# Editing a minibinder against a Brucella winged helix-turn-helix regulator

We start with a helical minibinder of 76 residues, modelled with its second helix lying across a winged helix-turn-helix transcriptional regulator from Brucella.

The target sequence: MTIHHNYSELNENALSTARFLVGFANPTRLRILSRLLDGECSVGDMAEWLNISQSALSQHLAKLRELQLVATRRHRQTIFYSAASPHIELLLSTLNGLRLPKADIQDINIGAYPRHA

The starting binder: MPGFDEEEFDSVAEAIEKEYGEDSDAALHFIDAAGVAAKNGDLQDVLNLLEQALAAVPPDSEIARRIRASYDRLAQ

Computed backbone of the complex, before any changes:
């Protein structure tokens, strides 16, 4: 069988690739990462911009820290977050170019069976 | 917010930073976030964040004792 696409490196590193993608598989984390491409942001400003509680933001930031997608810097007693991987910009730029169907809970019932005419 | 002492929160964060070596980033995050939540008046959020700060520091430390004291004042 002839293979026309060579994704052998991706196949061999699938666990690492999937782990990396977990950081992006959430609407709030996508917004966090895209904001951090514009510069560092304090936890207070970030939660206000996202309109979420500090506890909710902390859970997302903990996941991003675990995945090594963000870095912290301290100034006095304030924590600032920044994007920690050049791969973030590359992936977000690619995703921004996609024309994905609009997500809606009503769209859960997608046409699962084709109909011949 | 009754019971919120911003200078004590800042002092605790400074103490964590000075002793941070091995465990500072999580503890500093939770203290900073708790201070922001307190300024926003969200008591339950503050208490949740202080509990997580306690989990991120040595349990018998002076820092833990200070965080517990802040929690207790706010929970009254």

On the binder's helix 2, Leu28, His29 and Asp32 meet the target's strands, while Ala33, Val36 and Ala37 rest against target Gln54. Helix 1 reaches target Arg74 and Gln77, and helix 3 touches target Gln54 and Ser55. Every structure and outcome we discuss is computed, and none has been measured. Edits always refer to the binder.

## 1. p.Asp32Gln

Relative to the starting design, p.Asp32Gln seems to leave predicted complex formation unaffected. Asp32, on helix 2, hydrogen-bonds to the backbone of target Ile79. The longer, neutral glutamine keeps that bond and also touches target Val43 and Thr78, with no clear benefit. We stay with the starting design.

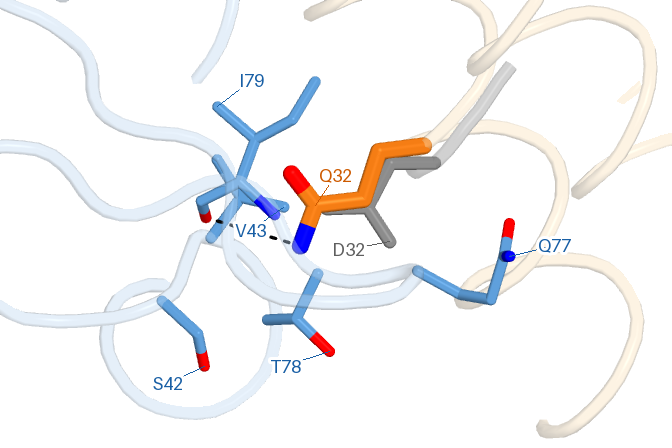
Binder p.Asp32Gln near target Val43, Thr78 and Ile79, with the old side chain gray, the new one orange and target residues blue. The close-ups each come from a single predicted structure, whose polar contacts are dashed; a bond that most other predictions lack is treated as absent in the text.

## 2. p.His29Phe

With p.His29Phe, the binder is expected to bind less tightly. His29, on helix 2, packs against target Val43, Ser58, Leu61 and Tyr81, hydrogen-bonding to the serine and tyrosine. Phenylalanine cannot make those bonds, which may explain why the variant finds no reliable placement. We keep histidine.

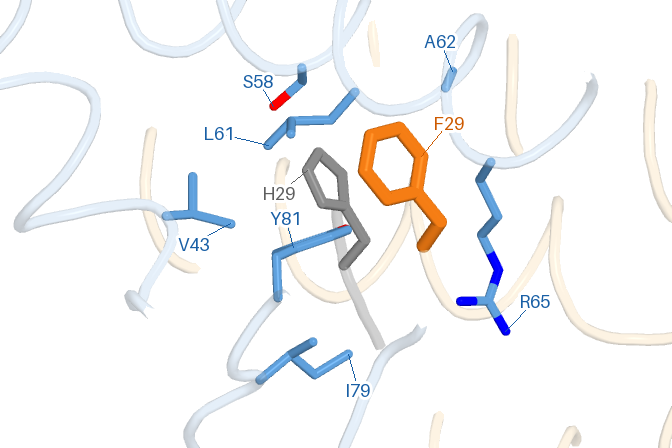
Binder p.His29Phe among target Val43, Ser58, Leu61 and Tyr81.

## 3. p.Ala33Asn

The edit p.Ala33Asn is expected to weaken binding. Ala33, on helix 2, rests against target Gln54, and with asparagine the complex becomes uncertain. Perhaps a larger polar group does not fit where a methyl did. Alanine stays.

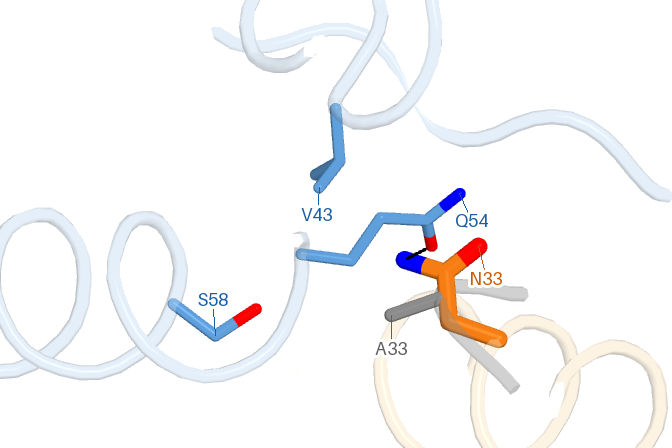
Binder p.Ala33Asn near target Val43, Gln54 and Ser58.

## 4. p.Ala37Val

For the p.Ala37Val variant, predicted binding strength shrinks. One turn further along, Ala37 also leans on target Gln54. Valine is bulkier and less comfortable in a helix, and either could explain why no convincing complex emerges. We drop the edit.

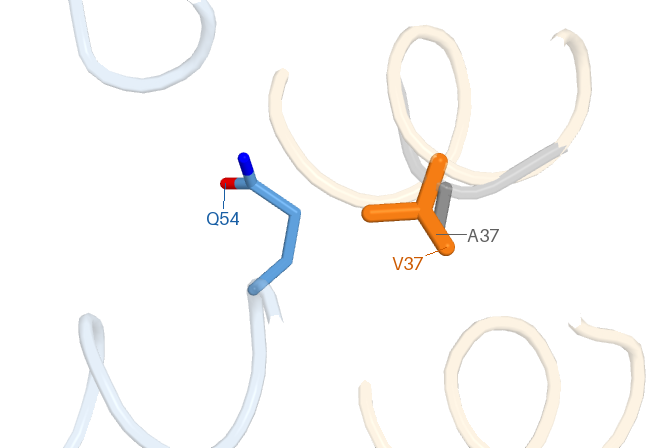
Binder p.Ala37Val beside target Gln54, laid onto the earlier design's pose.

## 5. p.Leu28Tyr

Relative to the starting design, p.Leu28Tyr seems to disfavor the modelled complex. Leu28, on helix 2, packs against Arg74 and Ile79 on the target's strands. With tyrosine the binder's position is uncertain, possibly because the rigid ring needs more room. Leucine remains.

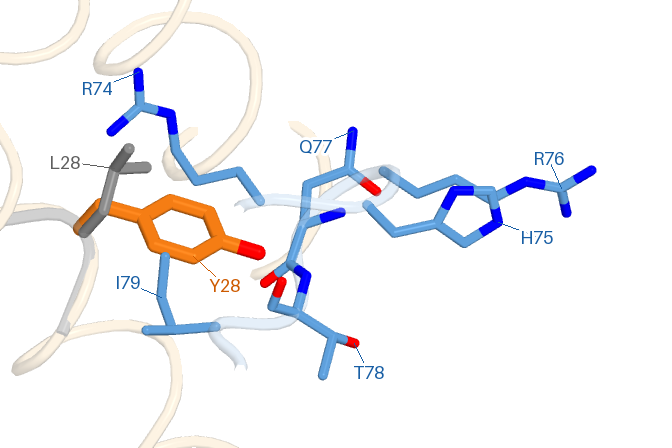
Binder p.Leu28Tyr near target Arg74 and Ile79, laid onto the earlier design's pose.

## 6. p.Ile31Glu

With p.Ile31Glu, the binder is expected to bind far more tightly. Ile31, on helix 2, makes no consistent contact, whereas glutamate forms a salt bridge with target Arg74. The whole binder shifts, and its loop residue Glu22 now engages Arg74 through packing, a salt bridge and a backbone hydrogen bond. Binder Glu17 and Leu28 stop packing on that arginine, and binder Asp25 loses its bond to target Thr72.

The gain plausibly comes from both the new charge pair and the rearrangement around it. This becomes the best design so far.

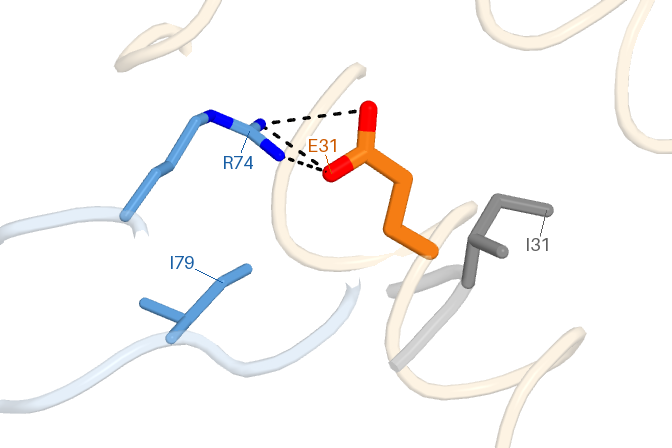
Binder p.Ile31Glu beside target Arg74 and Ile79.

## 7. p.Asp32Gln/p.Asn48Asp

The pair p.Asp32Gln/p.Asn48Asp is expected to improve binding. In the shifted pose, Asp32 hydrogen-bonds to target Ser58. Glutamine keeps that bond and, being longer and able to donate hydrogen bonds, also bonds to the backbone and side chain of target Gln54 while packing on Val43.

On helix 3, Asn48 only grazes target Ser55, whereas aspartate packs against it, and binder Asp45 gains contact with target Ser53. This comparison cannot divide the credit, and we carry both edits forward.

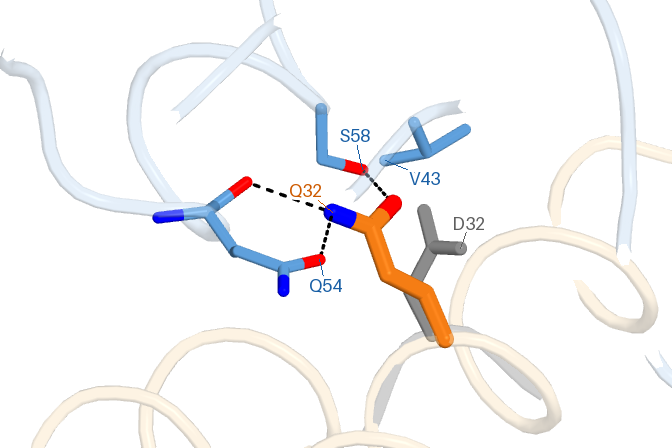
Binder p.Asp32Gln among target Val43, Gln54 and Ser58.

## 8. p.His29Phe

For the p.His29Phe variant, predicted binding strength persists this time. His29 now meets only target Ser58, and phenylalanine trades the hydrogen bond there for added packing on target Ala62. Binder Asp48 gains a bond to target Ser55, while binder Glu22 loses its salt bridge and Gln32 its bond to target Ser58. Histidine probably matters less since the shift, but we keep it.

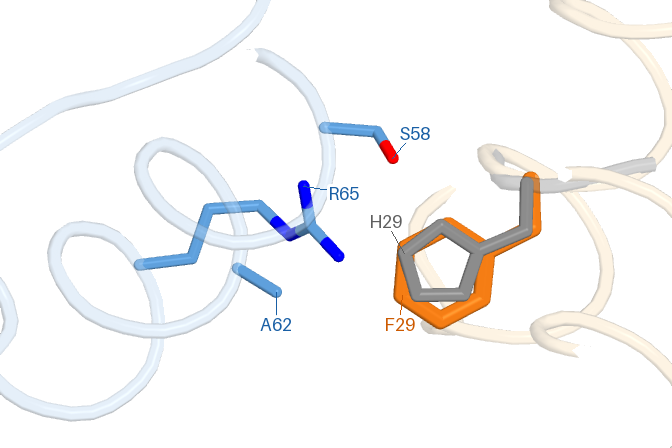
Binder p.His29Phe near target Ser58, Ala62 and Arg65.

## 9. p.Asp45Tyr

Relative to the best design so far, p.Asp45Tyr seems to strongly disfavor the predicted complex. Asp45, on helix 3, packs on target Ser53 and Gln54 and hydrogen-bonds to the backbone of Gln54 and Ser55, as well as the Ser55 hydroxyl. A small carboxylate suits the exposed amide groups at the start of a helix. Tyrosine presumably cannot stand in, and no dependable pose appears. Aspartate stays.

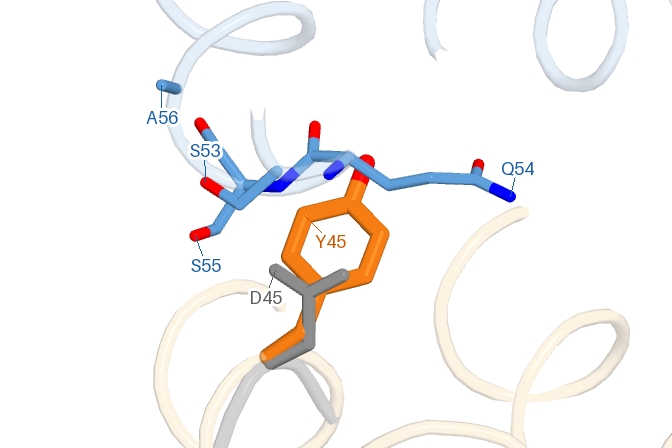
Binder p.Asp45Tyr near target Ser53, Gln54 and Ser55, laid onto the earlier design's pose.

## 10. p.Glu17Arg

With p.Glu17Arg, the binder is expected to bind more tightly. On helix 1, we exchange a salt bridge to target Arg74 for a positive charge close to it, and binder Glu22 stops packing there too. These contacts do not explain the gain. Still, this becomes the best design so far.

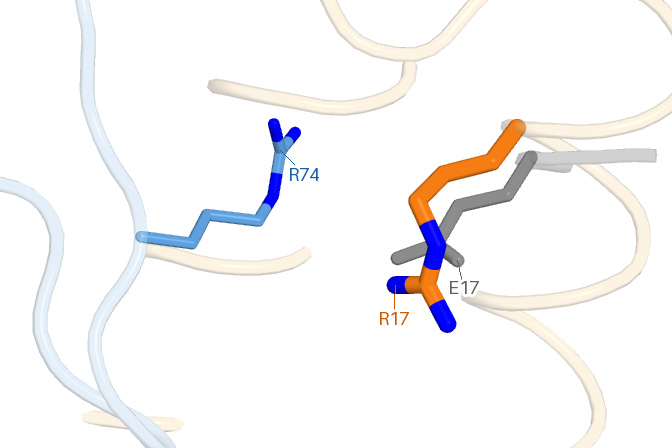
Binder p.Glu17Arg beside target Arg74.

## 11. p.Asp48Asn

The reversion p.Asp48Asn is expected to leave binding as is. Aspartate packs on target Ser55 and asparagine merely brushes it, apparently at no cost. That points to Gln32 as the likelier source of the gain in design 7, although Arg17 has arrived since. We retain Asp48.

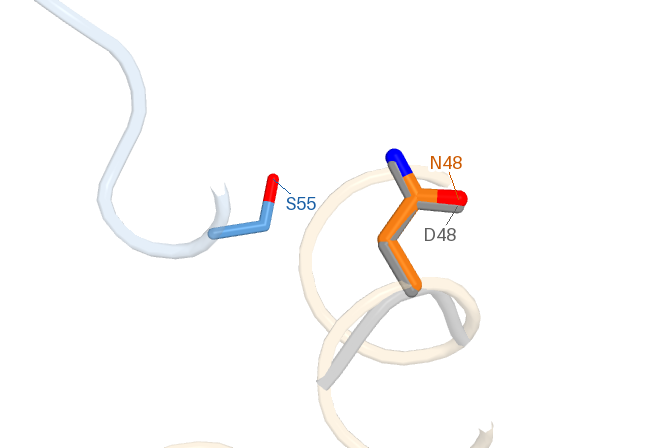
Binder p.Asp48Asn beside target Ser55.

## 12. p.Leu28Ile

For the p.Leu28Ile variant, predicted binding strength falls. Leu28 now packs on target Arg65, Thr72 and Ile79, and isoleucine misses Thr72. Binder Gln32 also loses its bond to target Ser58, and binder Leu49 leaves target Gln54. Taken with the tyrosine result, this suggests that leucine's particular shape matters, so we keep it.

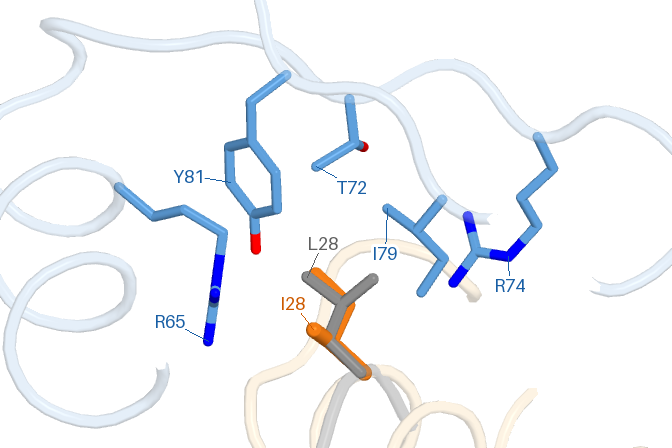
Binder p.Leu28Ile near target Arg65, Thr72 and Ile79.

## 13. p.Glu51Lys

Relative to the best design so far, p.Glu51Lys seems to leave the computed complex about as favorable. Neither side chain at this helix 3 position keeps in touch with the target, which is probably why the charge reversal is tolerated. We leave Glu51 in place.

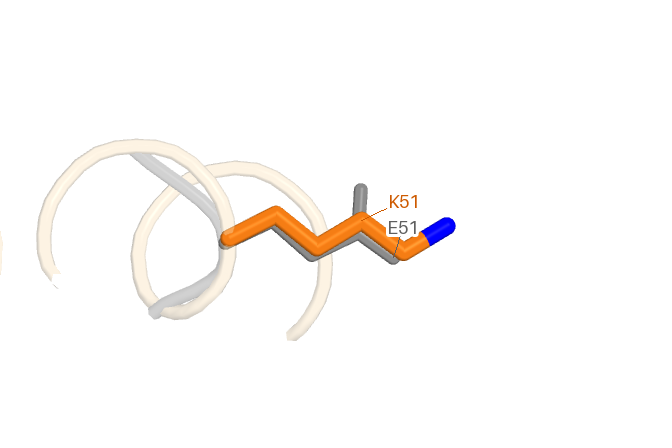
Binder p.Glu51Lys, with no target residue close enough to be drawn.

## 14. p.Asp45Asn/p.Gln52Met

With p.Asp45Asn/p.Gln52Met, the binder is expected to bind far less tightly. Asn45 still bonds to target Ser55 but loses the backbone bond to Gln54 and the packing on Ser53 and Gln54.

Further along helix 3, Gln52 hydrogen-bonds to the backbone of target Ser55 and to Ser58, and packs on Gln59. Methionine only packs, against Ser55 and Gln59. Binder Leu49 also parts from target Gln54. Both edits remove hydrogen bonds, so either could be responsible, and we take neither.

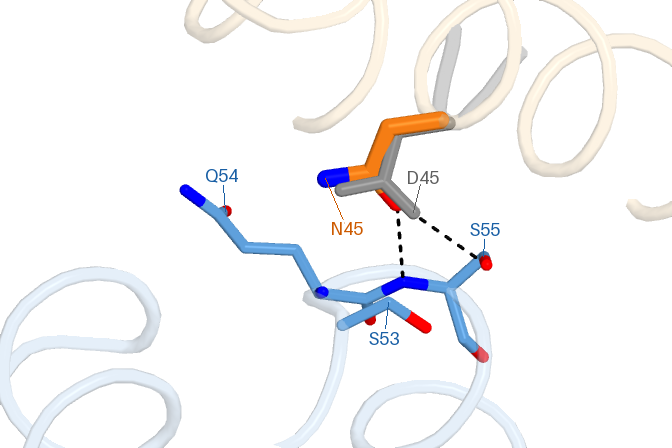
Binder p.Asp45Asn near target Ser53, Gln54 and Ser55.

## 15. p.Glu31Lys/p.Gln52Glu

The pair p.Glu31Lys/p.Gln52Glu is expected to weaken binding greatly, and the binder has no credible placement. Lysine puts a positive charge where Glu31 paired with target Arg74. Glutamate at 52 lacks the amide donor that glutamine can offer around target Ser55 and Ser58. We cannot separate these effects, and discard both edits.

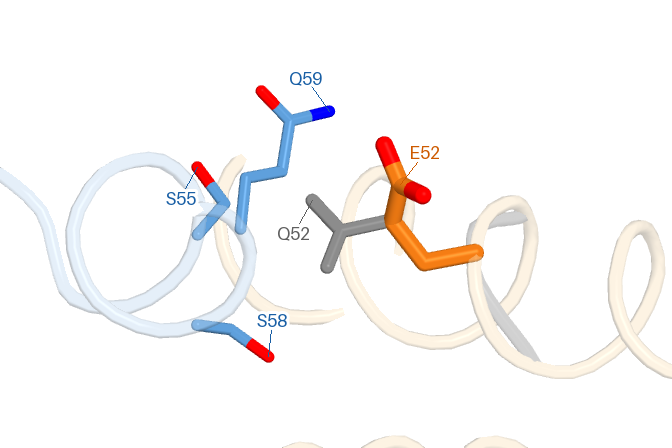
Binder p.Gln52Glu near target Ser55, Ser58 and Gln59, laid onto the earlier design's pose.

## 16. p.Glu22Trp

For the p.Glu22Trp variant, predicted binding strength shrinks. In the binder's loop, Glu22 holds target Arg74 by a salt bridge and a backbone hydrogen bond. Tryptophan instead spreads over target Thr72, Arg73, Arg74 and Ile79. Binder Gln32 gains packing on target Gln54, but binder Asp23 and Leu28 lose contact with target Thr72. Broader packing apparently does not repay the lost polar interactions, so Glu22 stays.

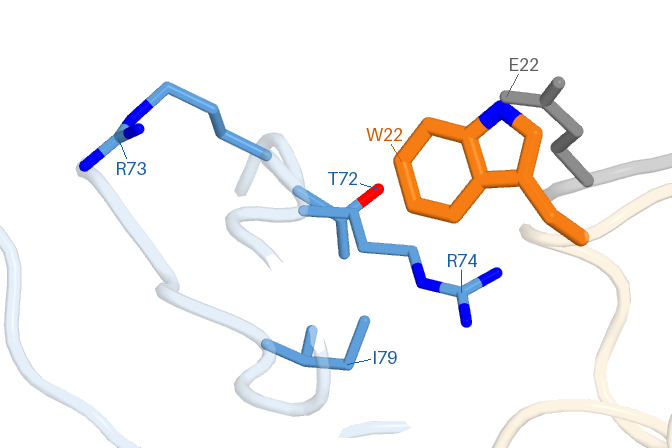
Binder p.Glu22Trp against target Thr72, Arg73, Arg74 and Ile79.

## 17. p.Val36Ile

Relative to the best design so far, p.Val36Ile seems to leave predicted complex formation unaffected. Both side chains pack on target Gln54 from helix 2. Binder Asp48 gains a bond to target Ser55, while binder Gln32 loses its bonds to target Ser58 and the Gln54 backbone, and binder Asp45 leaves target Ser53. The extra carbon appears to be accommodated without benefit, and we keep valine.

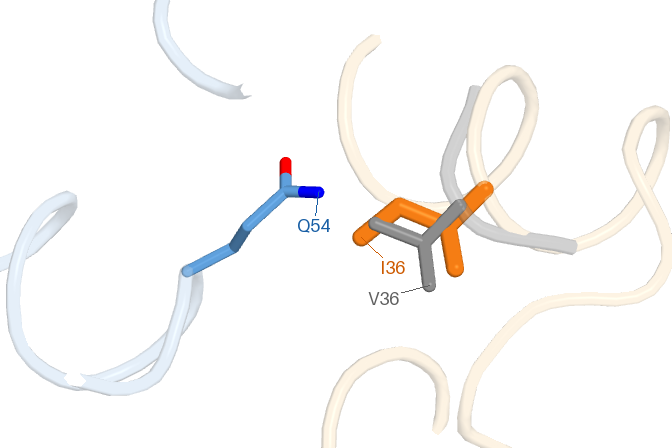
Binder p.Val36Ile beside target Gln54.

## 18. p.Leu49Arg/p.Gln52Met

With p.Leu49Arg/p.Gln52Met, the binder is expected to bind much less tightly, and its pose is uncertain. Leu49, on helix 3, packs on target Gln54 and Ser55, and arginine brings a long, charged chain there. Methionine again removes Gln52's hydrogen-bonding amide. It is shared with design 14, but is never tested alone, so we cannot assign it the blame. Neither edit is kept.

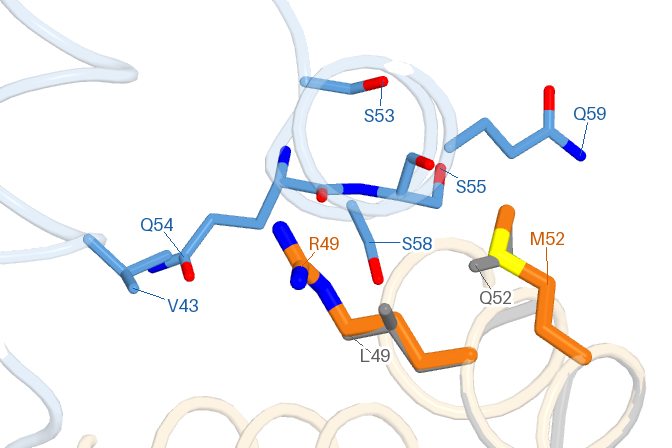
Binder p.Leu49Arg/p.Gln52Met near target Gln54, Ser55, Ser58 and Gln59, laid onto the earlier design's pose.

## 19. p.Glu31Ile

The reversion p.Glu31Ile is expected to weaken binding sharply. Isoleucine cannot form the salt bridge to target Arg74, and no trustworthy complex remains. With design 6, this supports the view that the shifted pose depends on an acid here. Glu31 stays.

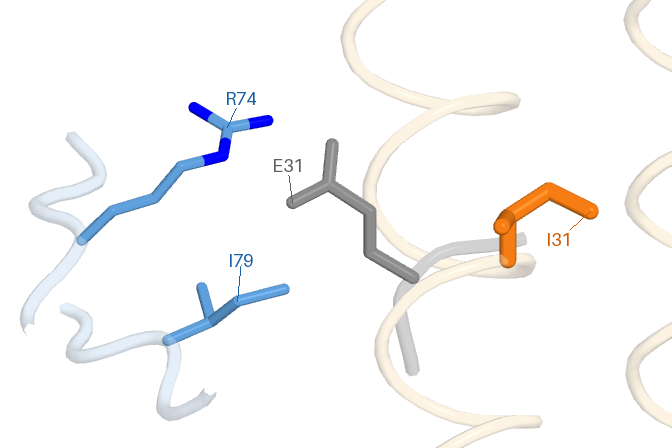
Binder p.Glu31Ile near target Arg74 and Ile79, laid onto the earlier design's pose.

## What this target wants from a binder

The best overall is design 10, carrying p.Glu17Arg/p.Ile31Glu/p.Asp32Gln/p.Asn48Asp. Its interface is confidently modelled, and its predicted binding is far stronger than at the start.

The final sequence: MPGFDEEEFDSVAEAIRKEYGEDSDAALHFEQAAGVAAKNGDLQDVLDLLEQALAAVPPDSEIARRIRASYDRLAQ

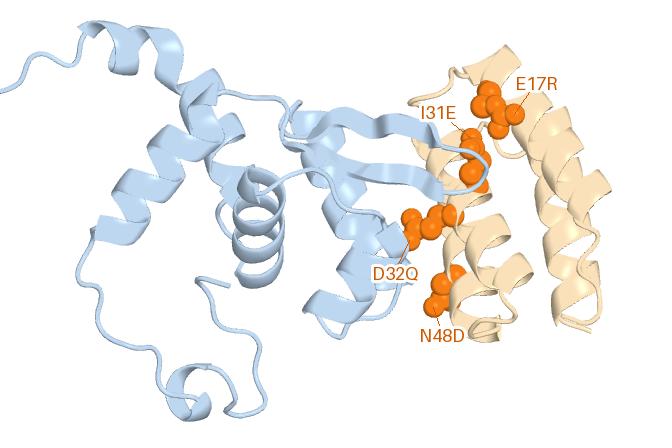
The whole final complex, with the target pale blue, the binder pale orange and side chains that differ from the start as orange spheres.

On the target's strands, the predictions favor acids that reach Arg74, above all binder Glu31, supported by Glu22. Beside them, they favor leucine at binder position 28, covering target Arg65, Thr72 and Ile79. Arginine is preferred to glutamate at binder position 17, for reasons the contacts leave open.

Along target Gln54, Ser55 and Ser58, they favor hydrogen-bonding side chains: aspartate at binder position 45 and glutamine at 32 and 52, with Leu49 packing alongside. The evidence for Gln32, Leu49 and Gln52 rests on paired edits. Binder positions 29, 36, 48 and 51 tolerate the substitutions tried in the shifted pose.

The predictions discourage removing the acid at binder position 31, placing large aromatics at 22, 28 or 45 and, at least in the starting pose, enlarging the alanines at 33 and 37. They also suggest retesting an edit once the binder moves, since p.His29Phe is costly in one pose and harmless in the other.